Client: My target is the nitrogen regulatory protein P-II from Novosphingobium: MIQTFTRKRIDILVDAPLTDWLVEKARQAGIPHHSLLPVHSGEGRSGTWRDDDGFGSVAKRMFVAVSNEEKVGHLLELLAPRIETHGLVITVYDVEVIRGERF

The starting design is a 91-residue minibinder: SLLVKKQLKSIKKEIQDLISKLEGGEMSFEKVKEKLTEEVKIFKSIMEKLGSPMAKSAQKYLFYIDYAESDSVIKSIAQQAVKLVEKAIAN

Predicted structure:
Amino acid sequence: MIQTFTRKRIDILVDAPLTDWLVEKARQAGIPHHSLLPVHSGEGRSGTWRDDDGFGSVAKRMFVAVSNEEKVGHLLELLAPRIETHGLVITVYDVEVIRGERF
Amino acid sequence: SLLVKKQLKSIKKEIQDLISKLEGGEMSFEKVKEKLTEEVKIFKSIMEKLGSPMAKSAQKYLFYIDYAESDSVIKSIAQQAVKLVEKAIAN
Repeated sequence: MIQTFTRKRIDILVDAPLTDWLVEKARQAGIPHHSLLPVHSGEGRSGTWRDDDGFGSVAKRMFVAVSNEEKVGHLLELLAPRIETHGLVITVYDVEVIRGERF
Repeated sequence: SLLVKKQLKSIKKEIQDLISKLEGGEMSFEKVKEKLTEEVKIFKSIMEKLGSPMAKSAQKYLFYIDYAESDSVIKSIAQQAVKLVEKAIAN
């Protein structure tokens, strides 16, 4: 049986032009590793968007990272003043990882 | 129109020059932020006159610029603003 470890996964839906800002905050929180996923399209409280900002909306990216409770908490503290202004959609949940010492 | 396309090409060039000056240390972060804001406001005004939905996109860029905190962030925003202007030129 493969040993697993419980860790935190954080997903952040973010406007594409804000991704470097988000990555900088994640580094400050001690989370240097992440994935940025393209978002084809979506709909939220303020309307629809798609991967083309020529239609009055802005493309979104999904920031994905796996870390521990302490570092994810620090990232949430760093992002807190900007959640409303930057329209961030943040989810945090427990995941099982195979090589937990890397997270 | 040709006049509008000339204006848009000028905006694109100005933003590209700001990126270069930031990278080269010739212009401060705060000055780049100020001048980038000016160019995006001009772009927004042109899009409003044309009835283009890109006016709303430009308004979001003004917001991103205002909250930018570092050279890396303002450069990334500027690079994406160039791409937005390029889309307008292509129309």

Where does it sit?

Consultant: Its third and fourth helices lie across the target's Asp15 to Lys25 stretch, the loop from Asp53 to Val58, and a patch around Arg82, Thr85 and His86. All structures and binding changes here are computed predictions, not laboratory observations.

Client: Taking the start as our reference, tell me plainly whether Y61L helps or harms binding.

Consultant: It harms predicted binding severely. Tyr61, in binder helix 3, rests against target Pro17 and hydrogen-bonds to target Asp53. With leucine, the binder cannot be placed reliably, so I can only infer that a shorter, branched side chain fails to replace the ring. Tyr61 stays.

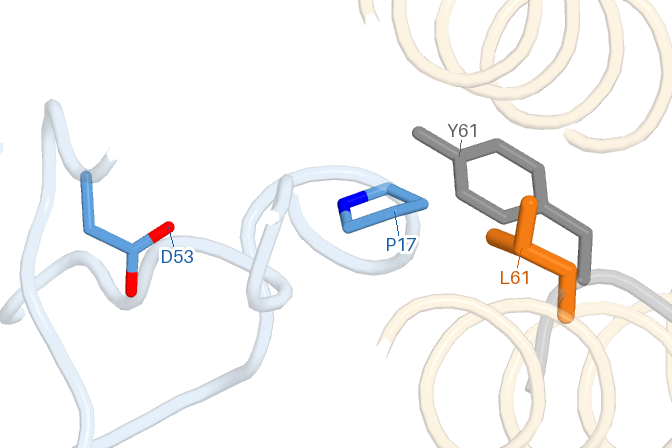
Y61L beside target Pro17 and Asp53, with the old side chain gray, the new one orange and target residues blue. Throughout, dashed lines are the polar contacts of just the one model drawn; the description keeps to bonds found in a majority of the models.

Client: Is binding diminished in the S70N variant?

Consultant: No, it is predicted to be about the same. Serine and asparagine both hydrogen-bond from this binder loop to target Glu24, so either small polar group seems to serve. We keep Ser70.

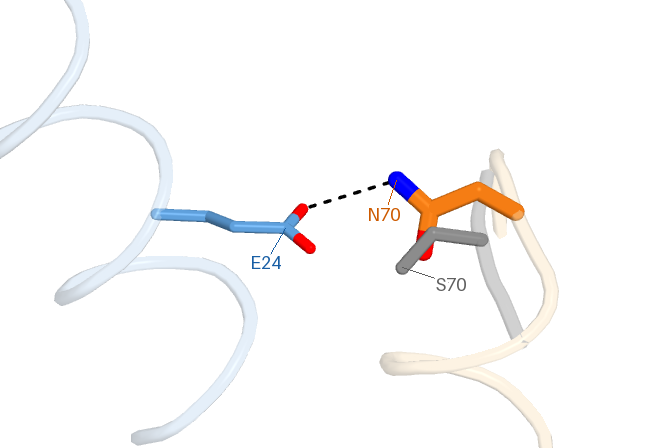
S70N beside target Glu24.

Client: Is binding enhanced by S57V?

Consultant: Yes, the prediction improves. The binder's Ser57, in helix 3, hydrogen-bonds to the backbone of target Asp53 and Ser57; valine instead nestles against target Gly56 and Ser57. Nonpolar packing apparently suits this loop, even though other contacts go, including binder Tyr61's hydrogen bond to target Asp53. This variant becomes the reference.

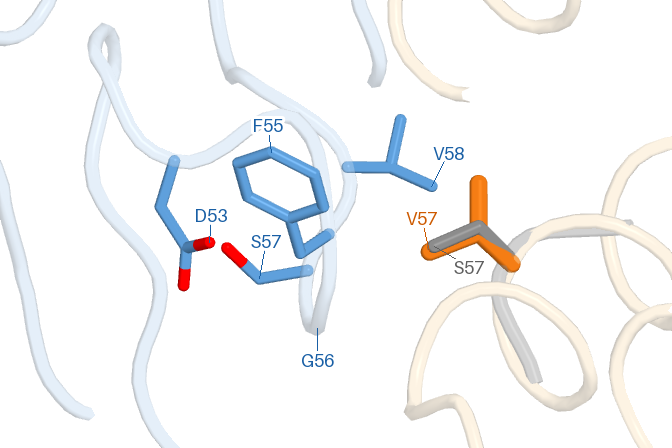
S57V with target Asp53, Phe55, Gly56, Ser57 and Val58.

Client: Tighter or looser after Q80H?

Consultant: Tighter, as modelled. In the reference, Gln80 of binder helix 4 has no lasting contact, whereas histidine lies against target Ala16 and Pro17. A flat ring plausibly covers these small nonpolar residues better. Elsewhere, binder Lys60 and Lys87 gain salt bridges to target Asp15 and Asp52 respectively, though the former also nears the target's own Lys60. His80 is carried forward.

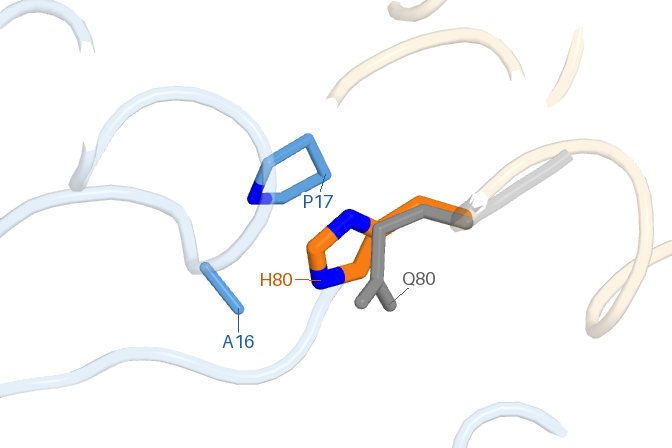
Q80H beside target Ala16 and Pro17.

Client: Describe the change in predicted affinity from P53G.

Consultant: Predicted affinity holds steady. Pro53, in binder helix 3, sits against target Phe55 and Gly56, which glycine only grazes. That packing seems to contribute little, and the reference is unchanged.

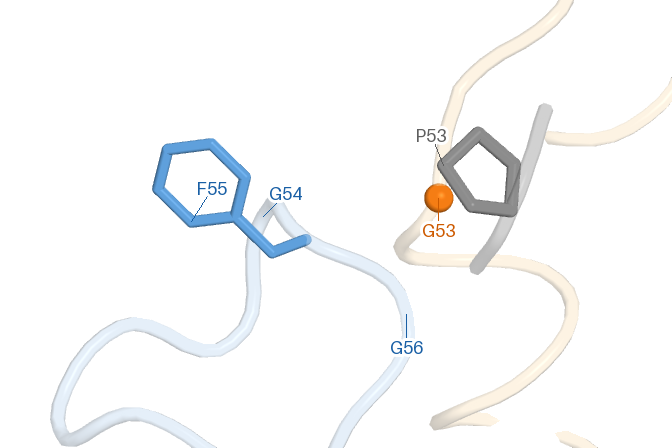
P53G with target Gly54, Phe55 and Gly56.

Client: Does S20E help or harm?

Consultant: Neither, really, in the prediction. Position 20 is in binder helix 1, where neither serine nor glutamate engages the target, so the added charge has no evident partner there. Ser20 remains.

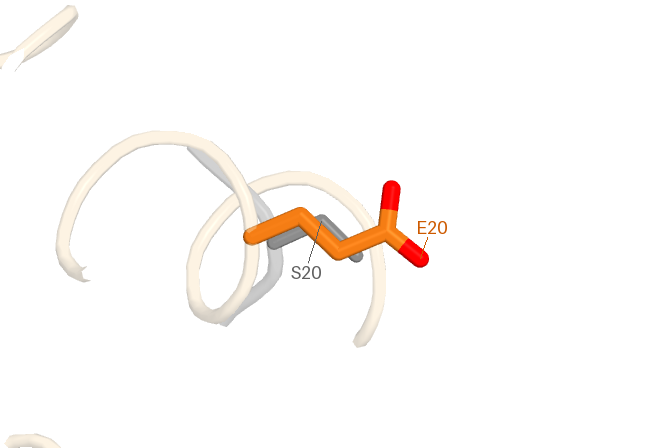
S20E, with no target residue near enough to draw.

Client: Does Y67F diminish binding?

Consultant: No, computed binding is essentially undiminished. Tyr67, in binder helix 3, leans on target Thr85 and His86. Phenylalanine keeps only His86, and binder Lys60 loses its bridge to target Asp15. The hydroxyl looks dispensable, but the mutation is not adopted.

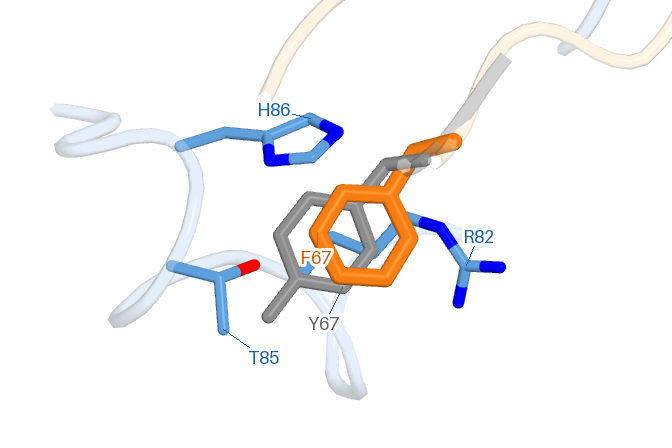
Y67F with target Arg82, Thr85 and His86.

Client: Does S72R+H80Y enhance binding?

Consultant: Yes, predicted binding is enhanced, and both helix 4 mutations enter the reference. Binder Ser72 hydrogen-bonds to target Glu24; arginine instead forms a salt bridge with target Asp20, despite approaching the positive target Arg27. Binder Tyr80 covers target Ala16 and Pro17 as histidine does, with a larger ring, while binder Lys60's bridge to target Asp15 disappears. The new charge pair or the ring could explain the gain, but this variant cannot separate them.

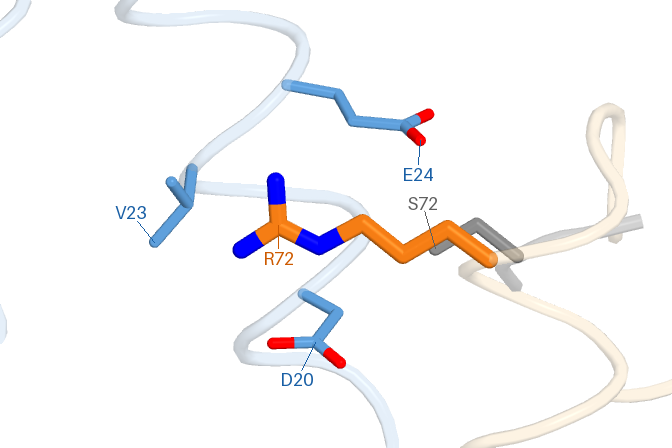
S72R with target Asp20, Val23 and Glu24.

Client: Is P53Y+R72K tighter or looser?

Consultant: Looser, by prediction, so neither is kept. Binder Tyr53 settles on target Gly56, which proline only brushes in this reference, but binder Lys72 scarcely reaches target Asp20 and the salt bridge is lost. Binder Val57 also loses target Ser57, and binder Lys87 loses target Asp52. Lysine's shorter reach may matter, although either mutation could be responsible.

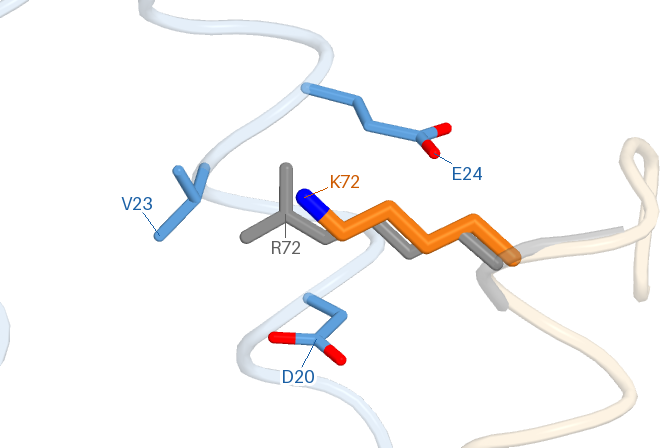
R72K with target Asp20, Val23 and Glu24.

Client: What happens to predicted affinity with K60M?

Consultant: It stays level. In binder helix 3, both side chains contact target Val58, suggesting that lysine's hydrocarbon stretch does the local work and its charge is optional. Binder Tyr67 picks up target Arg82 without clear benefit. Lys60 stays.

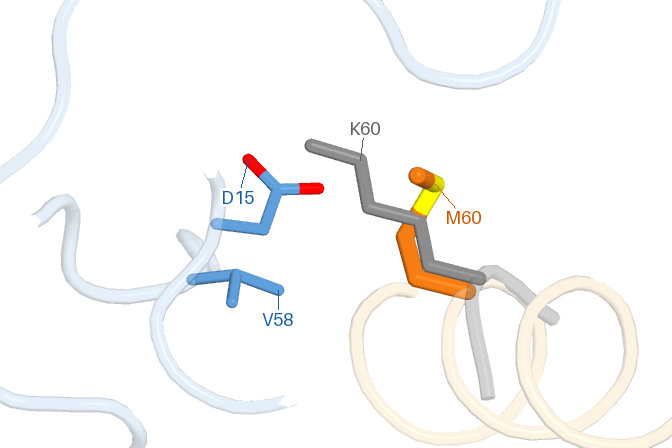
K60M beside target Asp15 and Val58.

Client: Plainly, does M54E+Y64K help or harm?

Consultant: It does great harm to predicted binding. In binder helix 3, Met54 touches target Gly54, while Tyr64 hydrogen-bonds to target Asp15 and lies against Asp15, Pro17 and Leu18. The variant has no trustworthy bound arrangement, so its contacts are unknown. Putting charges at packed positions is probably costly, but I cannot divide the blame. Both are dropped.

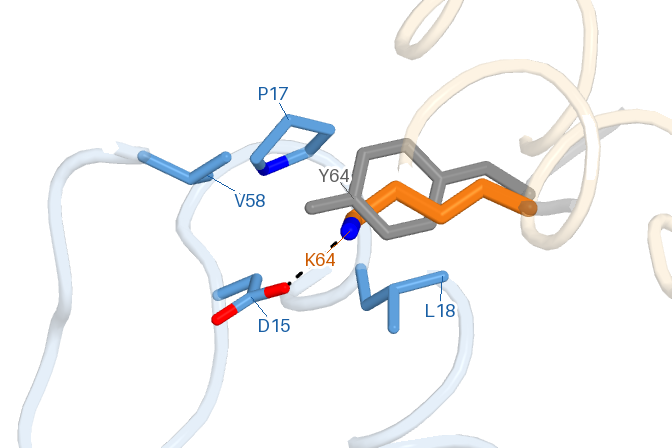
Y64K with target Asp15, Pro17, Leu18 and Val58.

Client: Is binding diminished with L84Y?

Consultant: No, it is expected to be much the same. Leu84, in binder helix 4, skims target Asp53; tyrosine hydrogen-bonds to the backbone of target Phe55. Binder Met54 and Val57 gain contacts with that loop too, but others vanish, including binder Glu69's salt bridge to target Arg82. Gains and losses may cancel, and we retain Leu84.

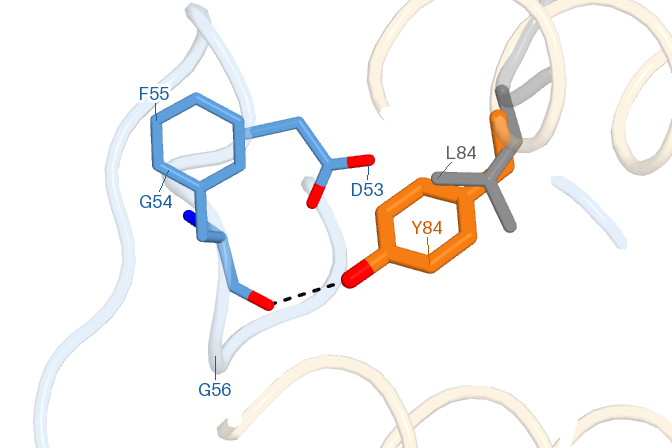
L84Y with target Asp53, Gly54, Phe55 and Gly56.

Client: Is binding enhanced in the Y67G variant?

Consultant: Yes, in the prediction, and it becomes the reference. The binder gives up tyrosine's packing against target Thr85 and His86, and glycine hardly meets target Trp21 and Arg82. Elsewhere, binder Phe63 gains target Thr85, while binder Met54 and Val57 gain target Phe55 and Val58 respectively. Removing bulk may let helix 3 settle differently. However, binder Glu69 and Lys87 lose salt bridges, so the contacts do not fully explain the gain.

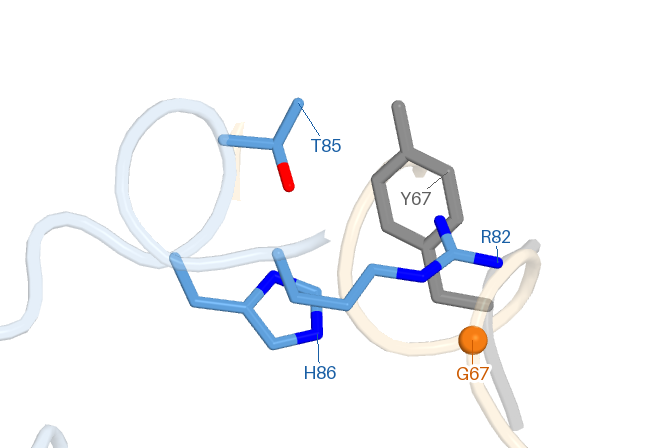
Y67G with target Arg82, Thr85 and His86.

Client: Tighter or looser binding after Y80I?

Consultant: Looser, as computed. Binder Tyr80 spans target Ala16 and Pro17, whereas isoleucine reaches only Pro17. Being nonpolar seems insufficient here without the breadth of a ring. Tyr80 stays.

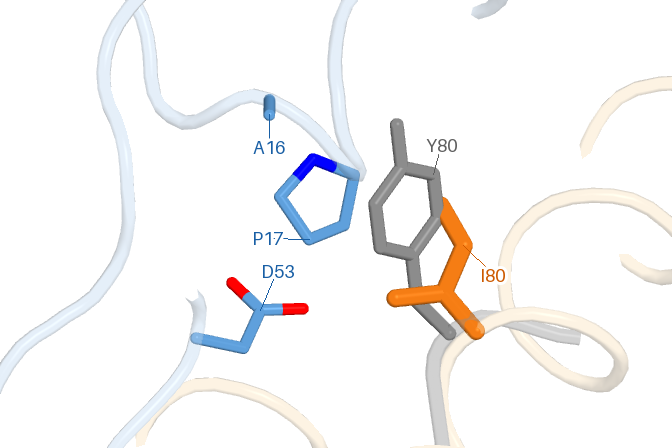
Y80I with target Ala16, Pro17 and Asp53.

Client: How does predicted affinity respond to P53N?

Consultant: It hardly moves. Asparagine makes only glancing contact with target Phe55 and Gly56, where binder Pro53 fits closely. As with glycine, loosening this contact appears to cost little. We keep proline.

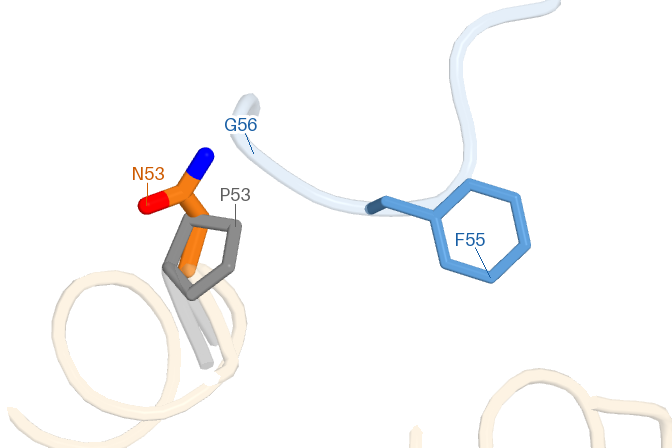
P53N beside target Phe55 and Gly56.

Client: Is Y80F a help or a harm?

Consultant: Neither, according to the prediction. Binder Phe80 covers target Ala16 and Pro17 just as tyrosine does, which suggests that the ring matters more than its hydroxyl. The reference keeps tyrosine.

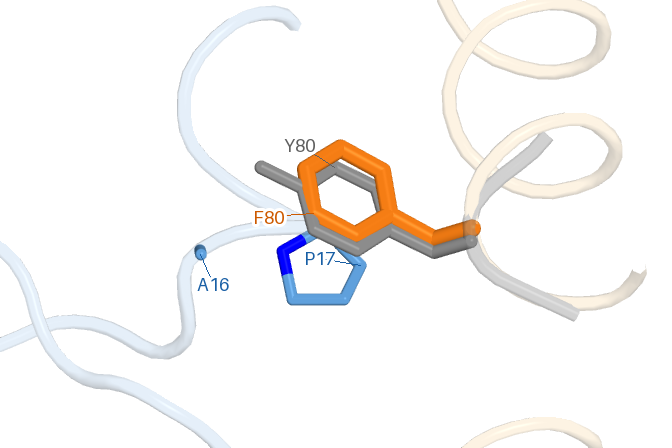
Y80F beside target Ala16 and Pro17.

Client: Is binding diminished by Y61F?

Consultant: No, modelled binding is about equal, and Tyr61 remains. Either ring at binder position 61 rests on target Pro17. Given leucine's poor showing in the starting design, the aromatic face is probably what counts.

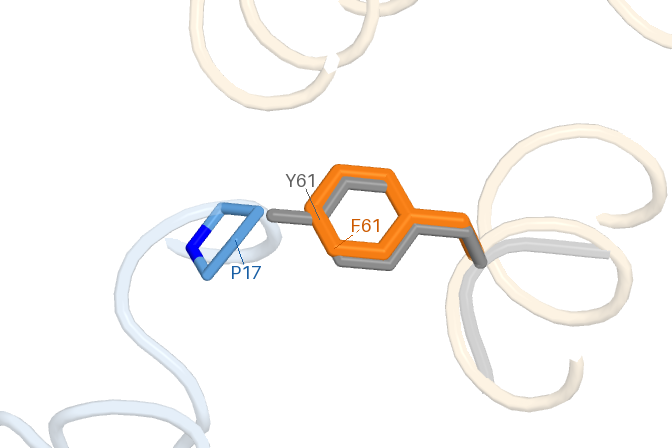
Y61F beside target Pro17.

Client: Which design comes out best overall?

Consultant: The one carrying S57V+Y67G+S72R+Q80Y, which is predicted to bind far better than the start, with a confidently modelled interface. Its sequence is: SLLVKKQLKSIKKEIQDLISKLEGGEMSFEKVKEKLTEEVKIFKSIMEKLGSPMAKVAQKYLFYIDGAESDRVIKSIAQYAVKLVEKAIAN

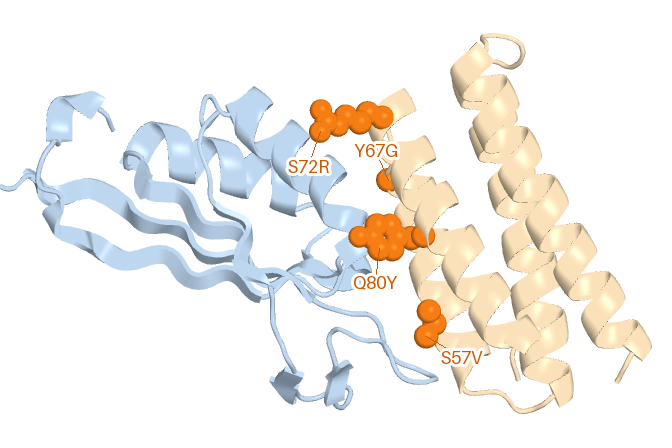
The whole final complex, with the target pale blue, the binder pale orange and side chains that differ from the start as orange spheres.

Client: So what does this target want from a binder?

Consultant: The predictions favor aromatic rings around target Pro17: tyrosine or phenylalanine at binder positions 61 and 80, and probably Tyr64, which also hydrogen-bonds to target Asp15. They favor a compact nonpolar valine at binder position 57, against the target's Gly56 to Val58 segment, and glycine over a bulky ring at binder position 67. Binder Arg72 looks well matched to target Asp20, though its evidence, like that for Tyr64, comes only from paired mutations.

Binder positions 20, 53, 60, 70 and 84 tolerate the single mutations tried. The predictions argue against swapping the rings at 61 or 80 for branched aliphatic side chains, pairing Tyr53 with Lys72, or putting charges at 54 and 64 together.